User: The target is the bacterial addiction module toxin RelE, and the binder is a nanobody.

Target sequence: MKFIYTKGFQKSFEKLSPKQQSQVENTLKKFALDPLNIMLKNHALHGKLTGFRAIKAANDLRIVFREEQGYIFVVLINVGTHNQIY

Starting nanobody: EVQLLESGGGLVQAGDSLRLSCAASGRTSRIKTMGWFRQAPGKEREFVAAIHLSDGITYYADSVKGRFTISRDNAKNTVYLQMNSLKPEDTAIYYCAASALRVSNSYDEENGYLYWGQGTQVTVSS

The two are predicted to dock like this:
Amino acid sequence: MKFIYTKGFQKSFEKLSPKQQSQVENTLKKFALDPLNIMLKNHALHGKLTGFRAIKAANDLRIVFREEQGYIFVVLINVGTHNQIY
Amino acid sequence: EVQLLESGGGLVQAGDSLRLSCAASGRTSRIKTMGWFRQAPGKEREFVAAIHLSDGITYYADSVKGRFTISRDNAKNTVYLQMNSLKPEDTAIYYCAASALRVSNSYDEENGYLYWGQGTQVTVSS
Repeated sequence: MKFIYTKGFQKSFEKLSPKQQSQVENTLKKFALDPLNIMLKNHALHGKLTGFRAIKAANDLRIVFREEQGYIFVVLINVGTHNQIY
Repeated sequence: EVQLLESGGGLVQAGDSLRLSCAASGRTSRIKTMGWFRQAPGKEREFVAAIHLSDGITYYADSVKGRFTISRDNAKNTVYLQMNSLKPEDTAIYYCAASALRVSNSYDEENGYLYWGQGTQVTVSS
């Protein structure tokens, strides 16, 4: 799995606390090993975000992405809390 | 913001060594990965080397393995590229890059690096 880091994702990541950044990085490691791990809560998004997916990094922390070629490439779109994402 | 300043470029002969430096300033405590990319005339920019600042894990392009060594000095917020056994093919502008992410699966991709220096010229004559 290769990650494509959008500028939007990187800017949002930099605004997170050190603890939140660690949670996101650990989640991305788990995601790279098994993108369908049930604990990630990997799910499609709807409405304004139709076409994107999300995984759970912590209780109120989500990573928004688009997968390509069966998770060979993952475009990281955004990261943040519910209010920051939706 | 983070600012990156490269230095140490120059004109050398094939077989010579050269050491590049990249000094980071600004919000440097949040930088986790630093690396080097290069762009030869008429070519796309390519990955050279990267280092994780916390644990010192390194990555190299195949074309420079065994000749180039990336290292860090966290106290000075600086990374180095030691370039040994230089070849004319190593002639390029060398860019320092930095990321707030480890970029472990994509250390060789420009899109993982948000911050870039202006570059330093390395010219290797035959």

Where is the site?

Expert: It spans RelE's strand residues Lys2 to Tyr5 and helical residues Lys7, Phe9, Gln10, Lys11, Phe13, Glu14, Gln21 and Glu25. Numbering runs sequentially along each chain, without an antibody scheme. All structures and binding effects here are predicted, not measured.

User: With the starting nanobody as the running best, is p.Ala100Ser bad news for binding?

Expert: Yes, predicted binding is far worse. Ala100, in CDR3, rests against RelE's Phe13 and Glu14, while the serine variant cannot be placed reliably. A hydroxyl may be poorly accommodated beside that aromatic ring.

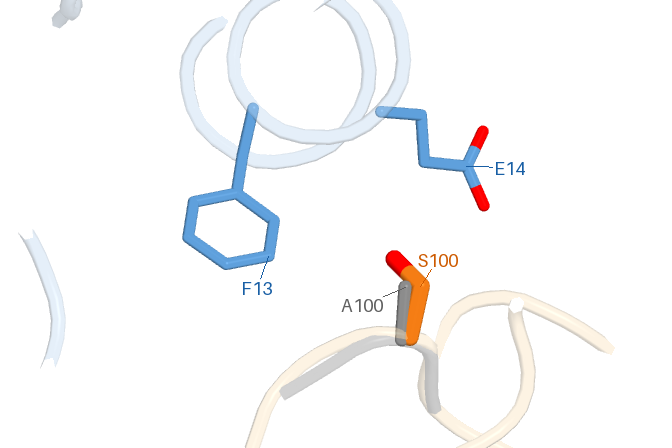
The p.Ala100Ser variant is overlaid on the earlier pose, with the old side chain gray, the new one orange, and RelE's Phe13 and Glu14 blue. Here and below, any dashes link polar atoms that lie close in one sampled model; the text counts only contacts that most of the models share.

User: Up, down, or flat: binding after p.Leu101Gly?

Expert: Sharply down, in the prediction. This CDR3 leucine nestles among RelE's Tyr5, Phe9, Gln10 and Phe13. Glycine yields no dependable complex, probably because that largely aromatic patch loses its hydrophobic partner.

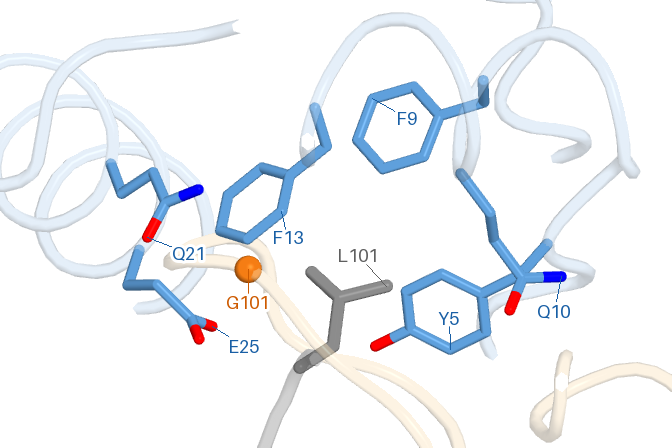
The p.Leu101Gly variant is overlaid on the earlier pose near RelE's Tyr5, Phe9 and Phe13.

User: What does p.Leu114Ser do to binding?

Expert: It weakens predicted binding. Leu114, in CDR3, lies against RelE's Gln10 and Lys11, and its backbone hydrogen-bonds to that glutamine. Serine also bonds to the glutamine but loses the packing, suggesting that nonpolar bulk matters here.

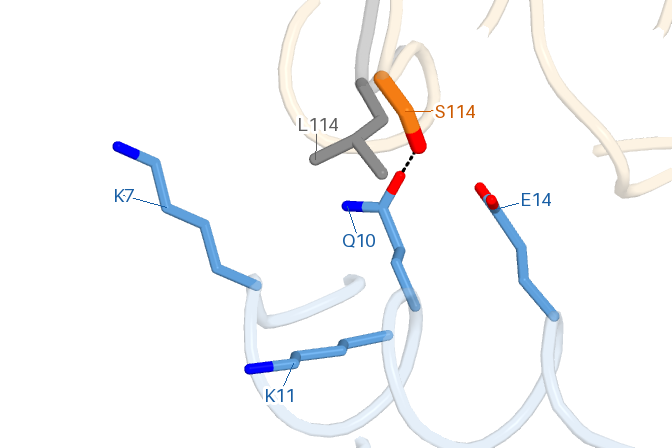
Mutation p.Leu114Ser appears beside RelE's Gln10 and Lys11.

User: Is p.Leu101Glu bad news for binding?

Expert: Yes, a large loss is predicted. Leucine's fit against RelE's aromatic patch gives way to an uncertain placement. Glutamate has length, but burying its charge among those rings is probably costly.

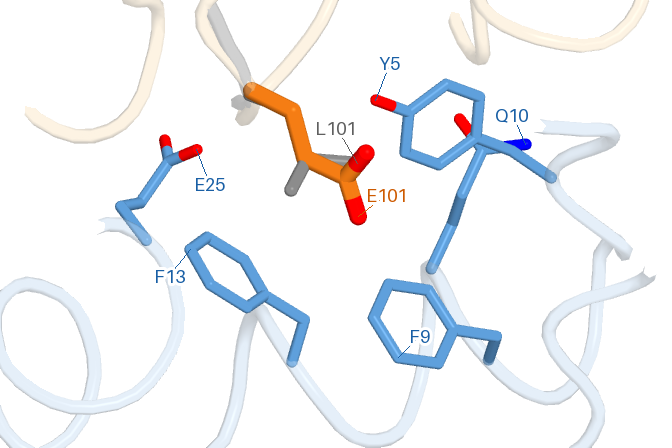
The p.Leu101Glu variant is overlaid on the earlier pose near RelE's Tyr5, Phe9 and Phe13.

User: Up, down, or flat after p.Asp108Ser with p.Tyr113Phe?

Expert: Down, as modelled. In CDR3, serine loses Asp108's salt bridge to RelE's Lys2, while residue 113 only grazes RelE's Gln10 either way. Binder Lys32 gains a salt bridge to RelE's Glu25, but binder Arg102 stops packing there, and binder Ser106 loses its bond to RelE's Phe3 backbone. The lost charge pair could matter, though neither mutation is isolated.

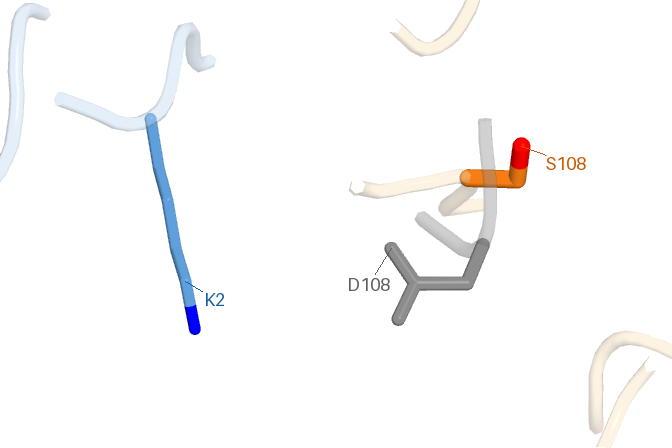
Mutation p.Asp108Ser appears with RelE's Lys2.

User: What does p.Lys32Phe do to binding?

Expert: It greatly weakens predicted binding. Lys32, in CDR1, hydrogen-bonds to RelE's Gln21, and the variant has no trustworthy docking. Phenylalanine's ring cannot donate that bond and probably suits this polar spot poorly.

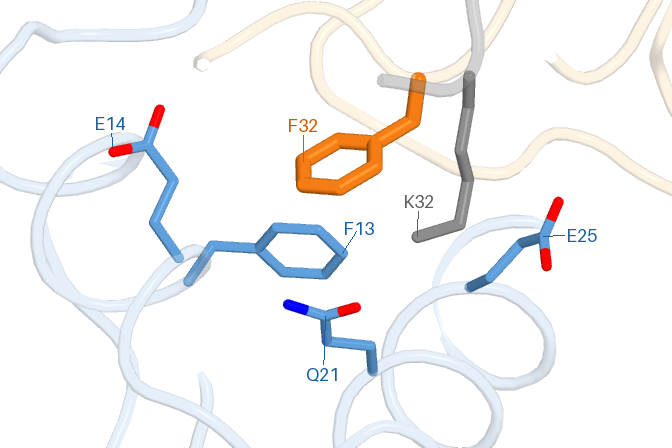
Mutation p.Lys32Phe is shown with RelE's Gln21 and Glu25.

User: Is p.Ser106Phe with p.Gly112Tyr bad news?

Expert: Yes, computed binding is far worse. In CDR3, Ser106 hydrogen-bonds to RelE's Phe3 backbone, and Gly112 skims RelE's Tyr5 and Gln10. With two large rings added, no convincing complex emerges. Crowding is plausible, but either mutation could be responsible.

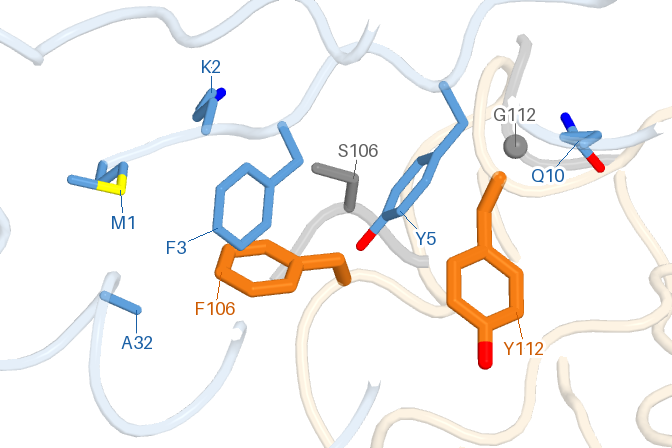
Mutations p.Ser106Phe and p.Gly112Tyr appear with RelE's Phe3, Tyr5 and Gln10.

User: Up, down, or flat after p.Tyr115Lys?

Expert: Predicted binding is down. Tyr115, in CDR3, both leans on RelE's Glu14 and hydrogen-bonds to it. Lysine makes no lasting contact despite its complementary charge, perhaps because a flexible chain cannot replace a well-placed ring and hydroxyl.

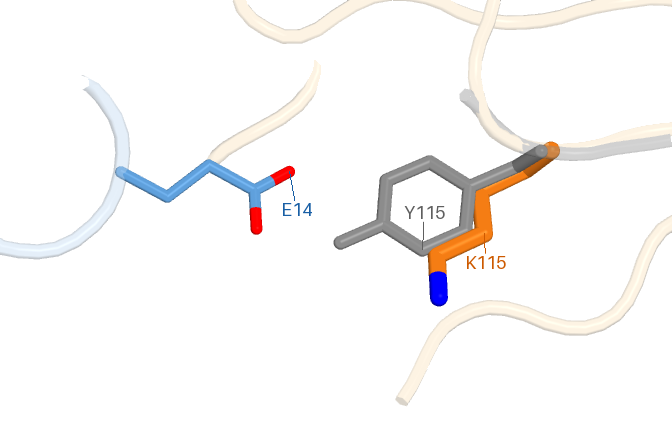
Mutation p.Tyr115Lys is shown with RelE's Glu14.

User: What does p.Ala100Arg do to binding?

Expert: It severely weakens modelled binding. Alanine's fit against RelE's Phe13 and Glu14 gives way to an unreliable arrangement. Taken with the serine variant, this suggests a position for something both small and nonpolar.

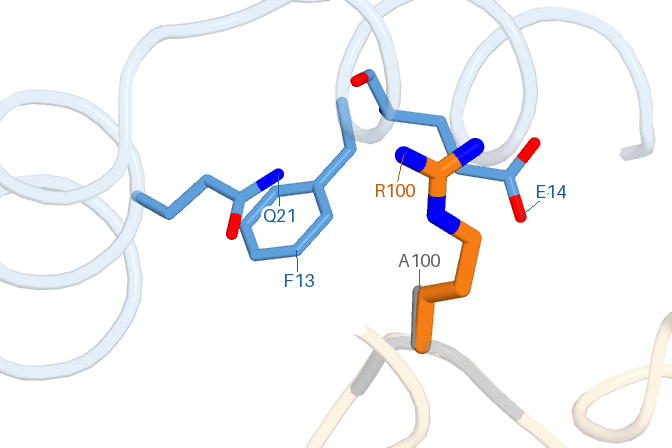
The p.Ala100Arg variant is overlaid on the earlier pose near RelE's Phe13, Glu14 and Gln21.

User: Is p.Ser106Asp with p.Tyr113Phe bad news?

Expert: Yes, predicted binding is worse. Binder residue 106 trades its bond to RelE's Phe3 backbone for packing and a hydrogen bond with RelE's Tyr5, while binder residue 113 still just brushes RelE's Gln10. Nearby, binder Val103 loses RelE's Tyr5, and binder Asn105 loses RelE's Met1 and Phe3. Those losses may outweigh the gain, but each mutation's share is unclear.

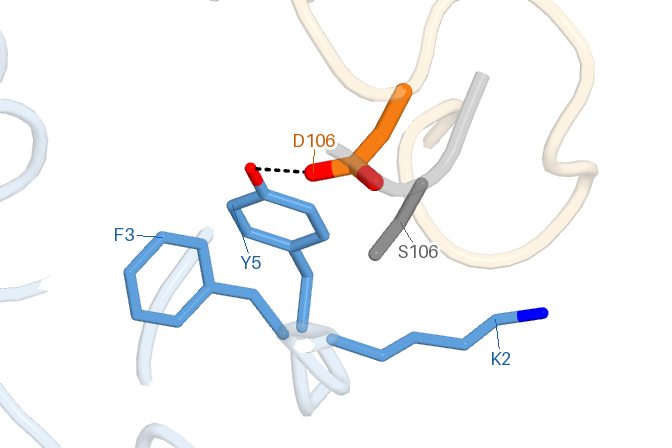
Mutation p.Ser106Asp appears with RelE's Lys2, Phe3 and Tyr5.

User: Up, down, or flat after p.Asn105His?

Expert: About flat, as computed. Asn105, in CDR3, hydrogen-bonds to RelE's Met1 backbone and touches its Phe3. Histidine drops the bond but rests against RelE's Phe3 and Ala32, possibly an even exchange. The starting nanobody remains the running best.

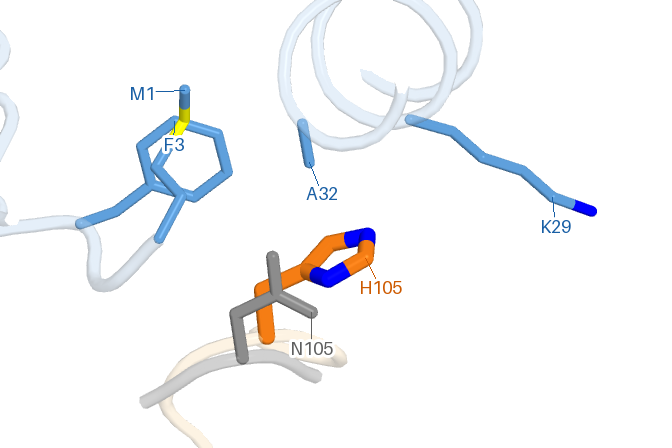
Mutation p.Asn105His is shown with RelE's Met1, Phe3 and Ala32.

User: What do p.Val103Leu and p.Gly112Ala together do to binding?

Expert: They strengthen predicted binding, and this variant becomes the running best. In CDR3, Leu103 keeps valine's contact with RelE's Tyr5, and Ala112 presses on that ring where glycine only skimmed it. Binder Ser106 now meets the ring too, and binder Lys32 gains a salt bridge to RelE's Glu25. Binder Arg102 loses its packing on that glutamate, and binder Asn105 releases RelE's Met1 and Phe3. Fuller enclosure of the tyrosine may explain the gain, though neither mutation can be credited alone.

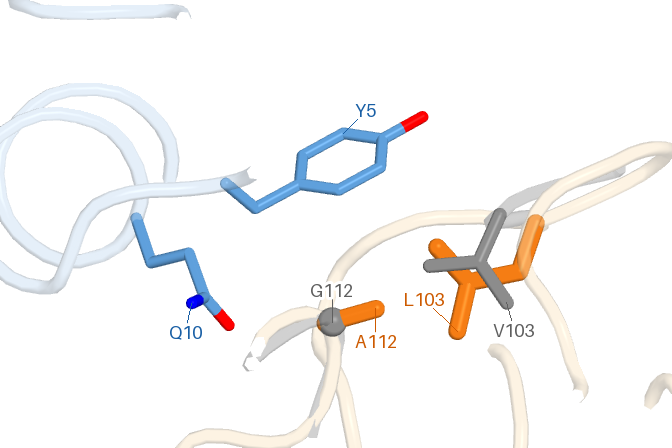
Mutations p.Val103Leu and p.Gly112Ala appear with RelE's Tyr5 and Gln10.

User: On that running best, is p.Tyr115Glu bad news?

Expert: Yes, predicted binding is far worse. Tyrosine's hydrogen bond and packing with RelE's Glu14 disappear, glutamate finds no stable partner, and the nanobody docks differently. Repulsion between the two acids may compound the loss of the ring.

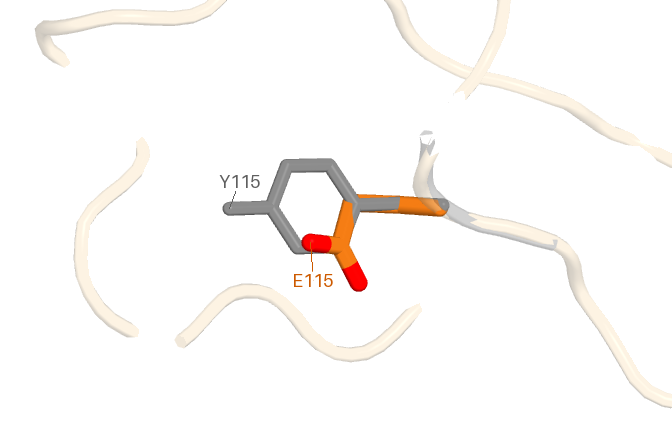
Mutation p.Tyr115Glu is shown with the earlier binder overlaid on the variant's pose, and no RelE residue near enough to draw.

User: Up, down, or flat after p.Leu114Ile with p.Tyr115Ile?

Expert: Far down, in the prediction. In the running best, Leu114 contacts RelE's Lys7, Gln10 and Lys11, and Tyr115 holds RelE's Glu14. The variant sits differently, with its Ile114 against RelE's Tyr5 and its Ile115 lacking any persistent contact. Branching near the backbone or losing the tyrosine could each contribute.

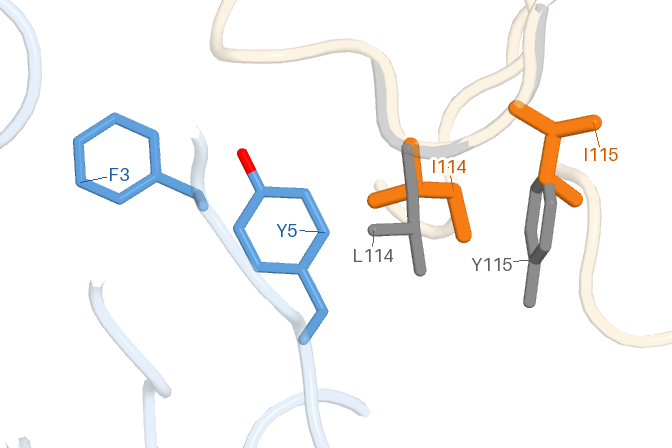
Mutations p.Leu114Ile and p.Tyr115Ile appear near RelE's Phe3 and Tyr5, with the earlier binder overlaid on the variant's pose.

User: What does p.Ser106Asp alone do to binding?

Expert: It strengthens predicted binding and joins the running best. Serine bonds to RelE's Phe3 backbone and touches its Tyr5. Aspartate keeps the ring contact and bonds to that tyrosine instead, plausibly because a carboxylate is a good acceptor for its hydroxyl. The earlier aspartate variant includes p.Tyr113Phe and lacks p.Val103Leu and p.Gly112Ala, so either difference could explain the reversal.

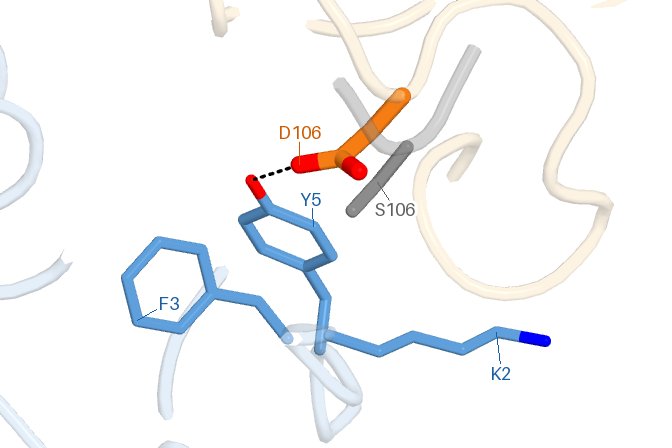
Mutation p.Ser106Asp is shown beside RelE's Lys2, Phe3 and Tyr5.

User: Is p.Asn111Asp with p.Leu114Tyr bad news?

Expert: Yes, modelled binding falls steeply. Asn111, in CDR3, touches RelE's Ile4, bonds to RelE's Tyr5 backbone, and uses its own backbone to bond to RelE's Gln10. Aspartate keeps all of these and adds packing on that tyrosine. Binder Tyr114 retains RelE's Gln10 but loses its Lys7 and Lys11. Lost packing or a partly buried charge may hurt, though the contacts hardly explain so large a drop.

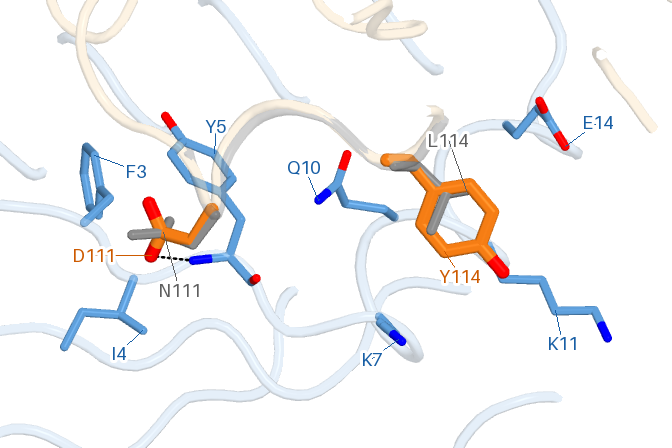
Mutations p.Asn111Asp and p.Leu114Tyr appear with RelE's Ile4, Tyr5, Lys7, Gln10 and Lys11.

User: Up, down, or flat after p.Arg30Gly?

Expert: Up, as predicted, and the mutation is carried forward. Arg30, in CDR1, lies against RelE's Glu14 and hydrogen-bonds to its backbone, whereas glycine makes no consistent contact. The contacts do not explain the gain, although glycine might let the loop relax.

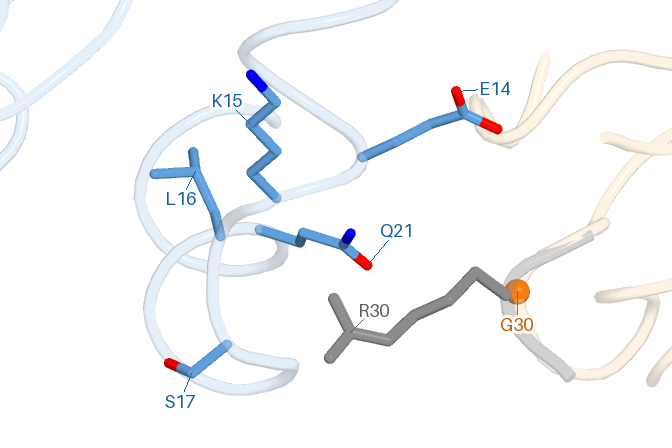
Mutation p.Arg30Gly is shown with RelE's Glu14, Lys15 and Leu16.

User: Which design is best overall?

Expert: The one carrying p.Arg30Gly, p.Val103Leu, p.Ser106Asp and p.Gly112Ala. Its predicted binding is far better than the starting nanobody's, and its interface is modelled with confidence.

Its sequence is: EVQLLESGGGLVQAGDSLRLSCAASGRTSGIKTMGWFRQAPGKEREFVAAIHLSDGITYYADSVKGRFTISRDNAKNTVYLQMNSLKPEDTAIYYCAASALRLSNDYDEENAYLYWGQGTQVTVSS

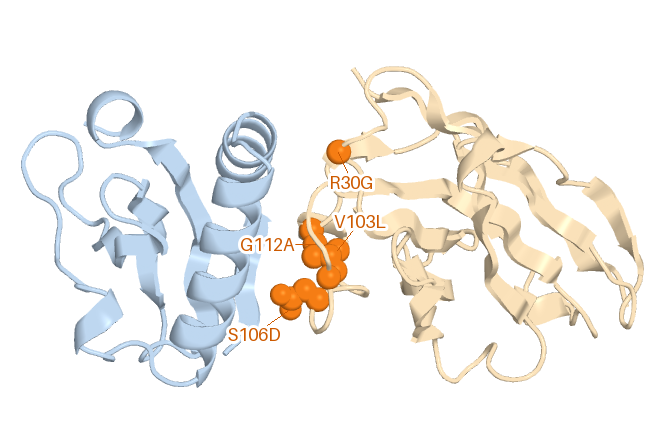
The whole final complex shows RelE in pale blue and the nanobody in pale orange, with side chains that differ from the start as orange spheres.

User: What does this target want from a binder?

Expert: The predictions favor a nonpolar CDR3 core, with small Ala100 against RelE's Phe13 and Glu14, and Leu101 among RelE's Tyr5, Phe9 and Phe13. Around RelE's Tyr5, they favor a hydrogen-bond acceptor, binder Asp106, in the company of binder Leu103 and Ala112, although that leucine is not among the final contacts.

Along the helical surface, they favor binder Leu114 packing across RelE's Lys7, Gln10 and Lys11, binder Tyr115 offering a ring and hydroxyl to RelE's Glu14, and positively charged binder Lys32 reaching RelE's Gln21 and Glu25. On the strand, binder Glu109 pairs with RelE's Lys2 and binder Asn111 bonds to the backbone, though neither is varied alone. Binder position 30 does better as glycine than arginine, and 105 tolerates histidine in the starting design.

The predictions argue against polar or bulky replacements at binder position 100, glycine or an acid at 101, phenylalanine at 32, and giving up Leu114 or Tyr115. They also disfavor placing large rings at 106 and 112 together.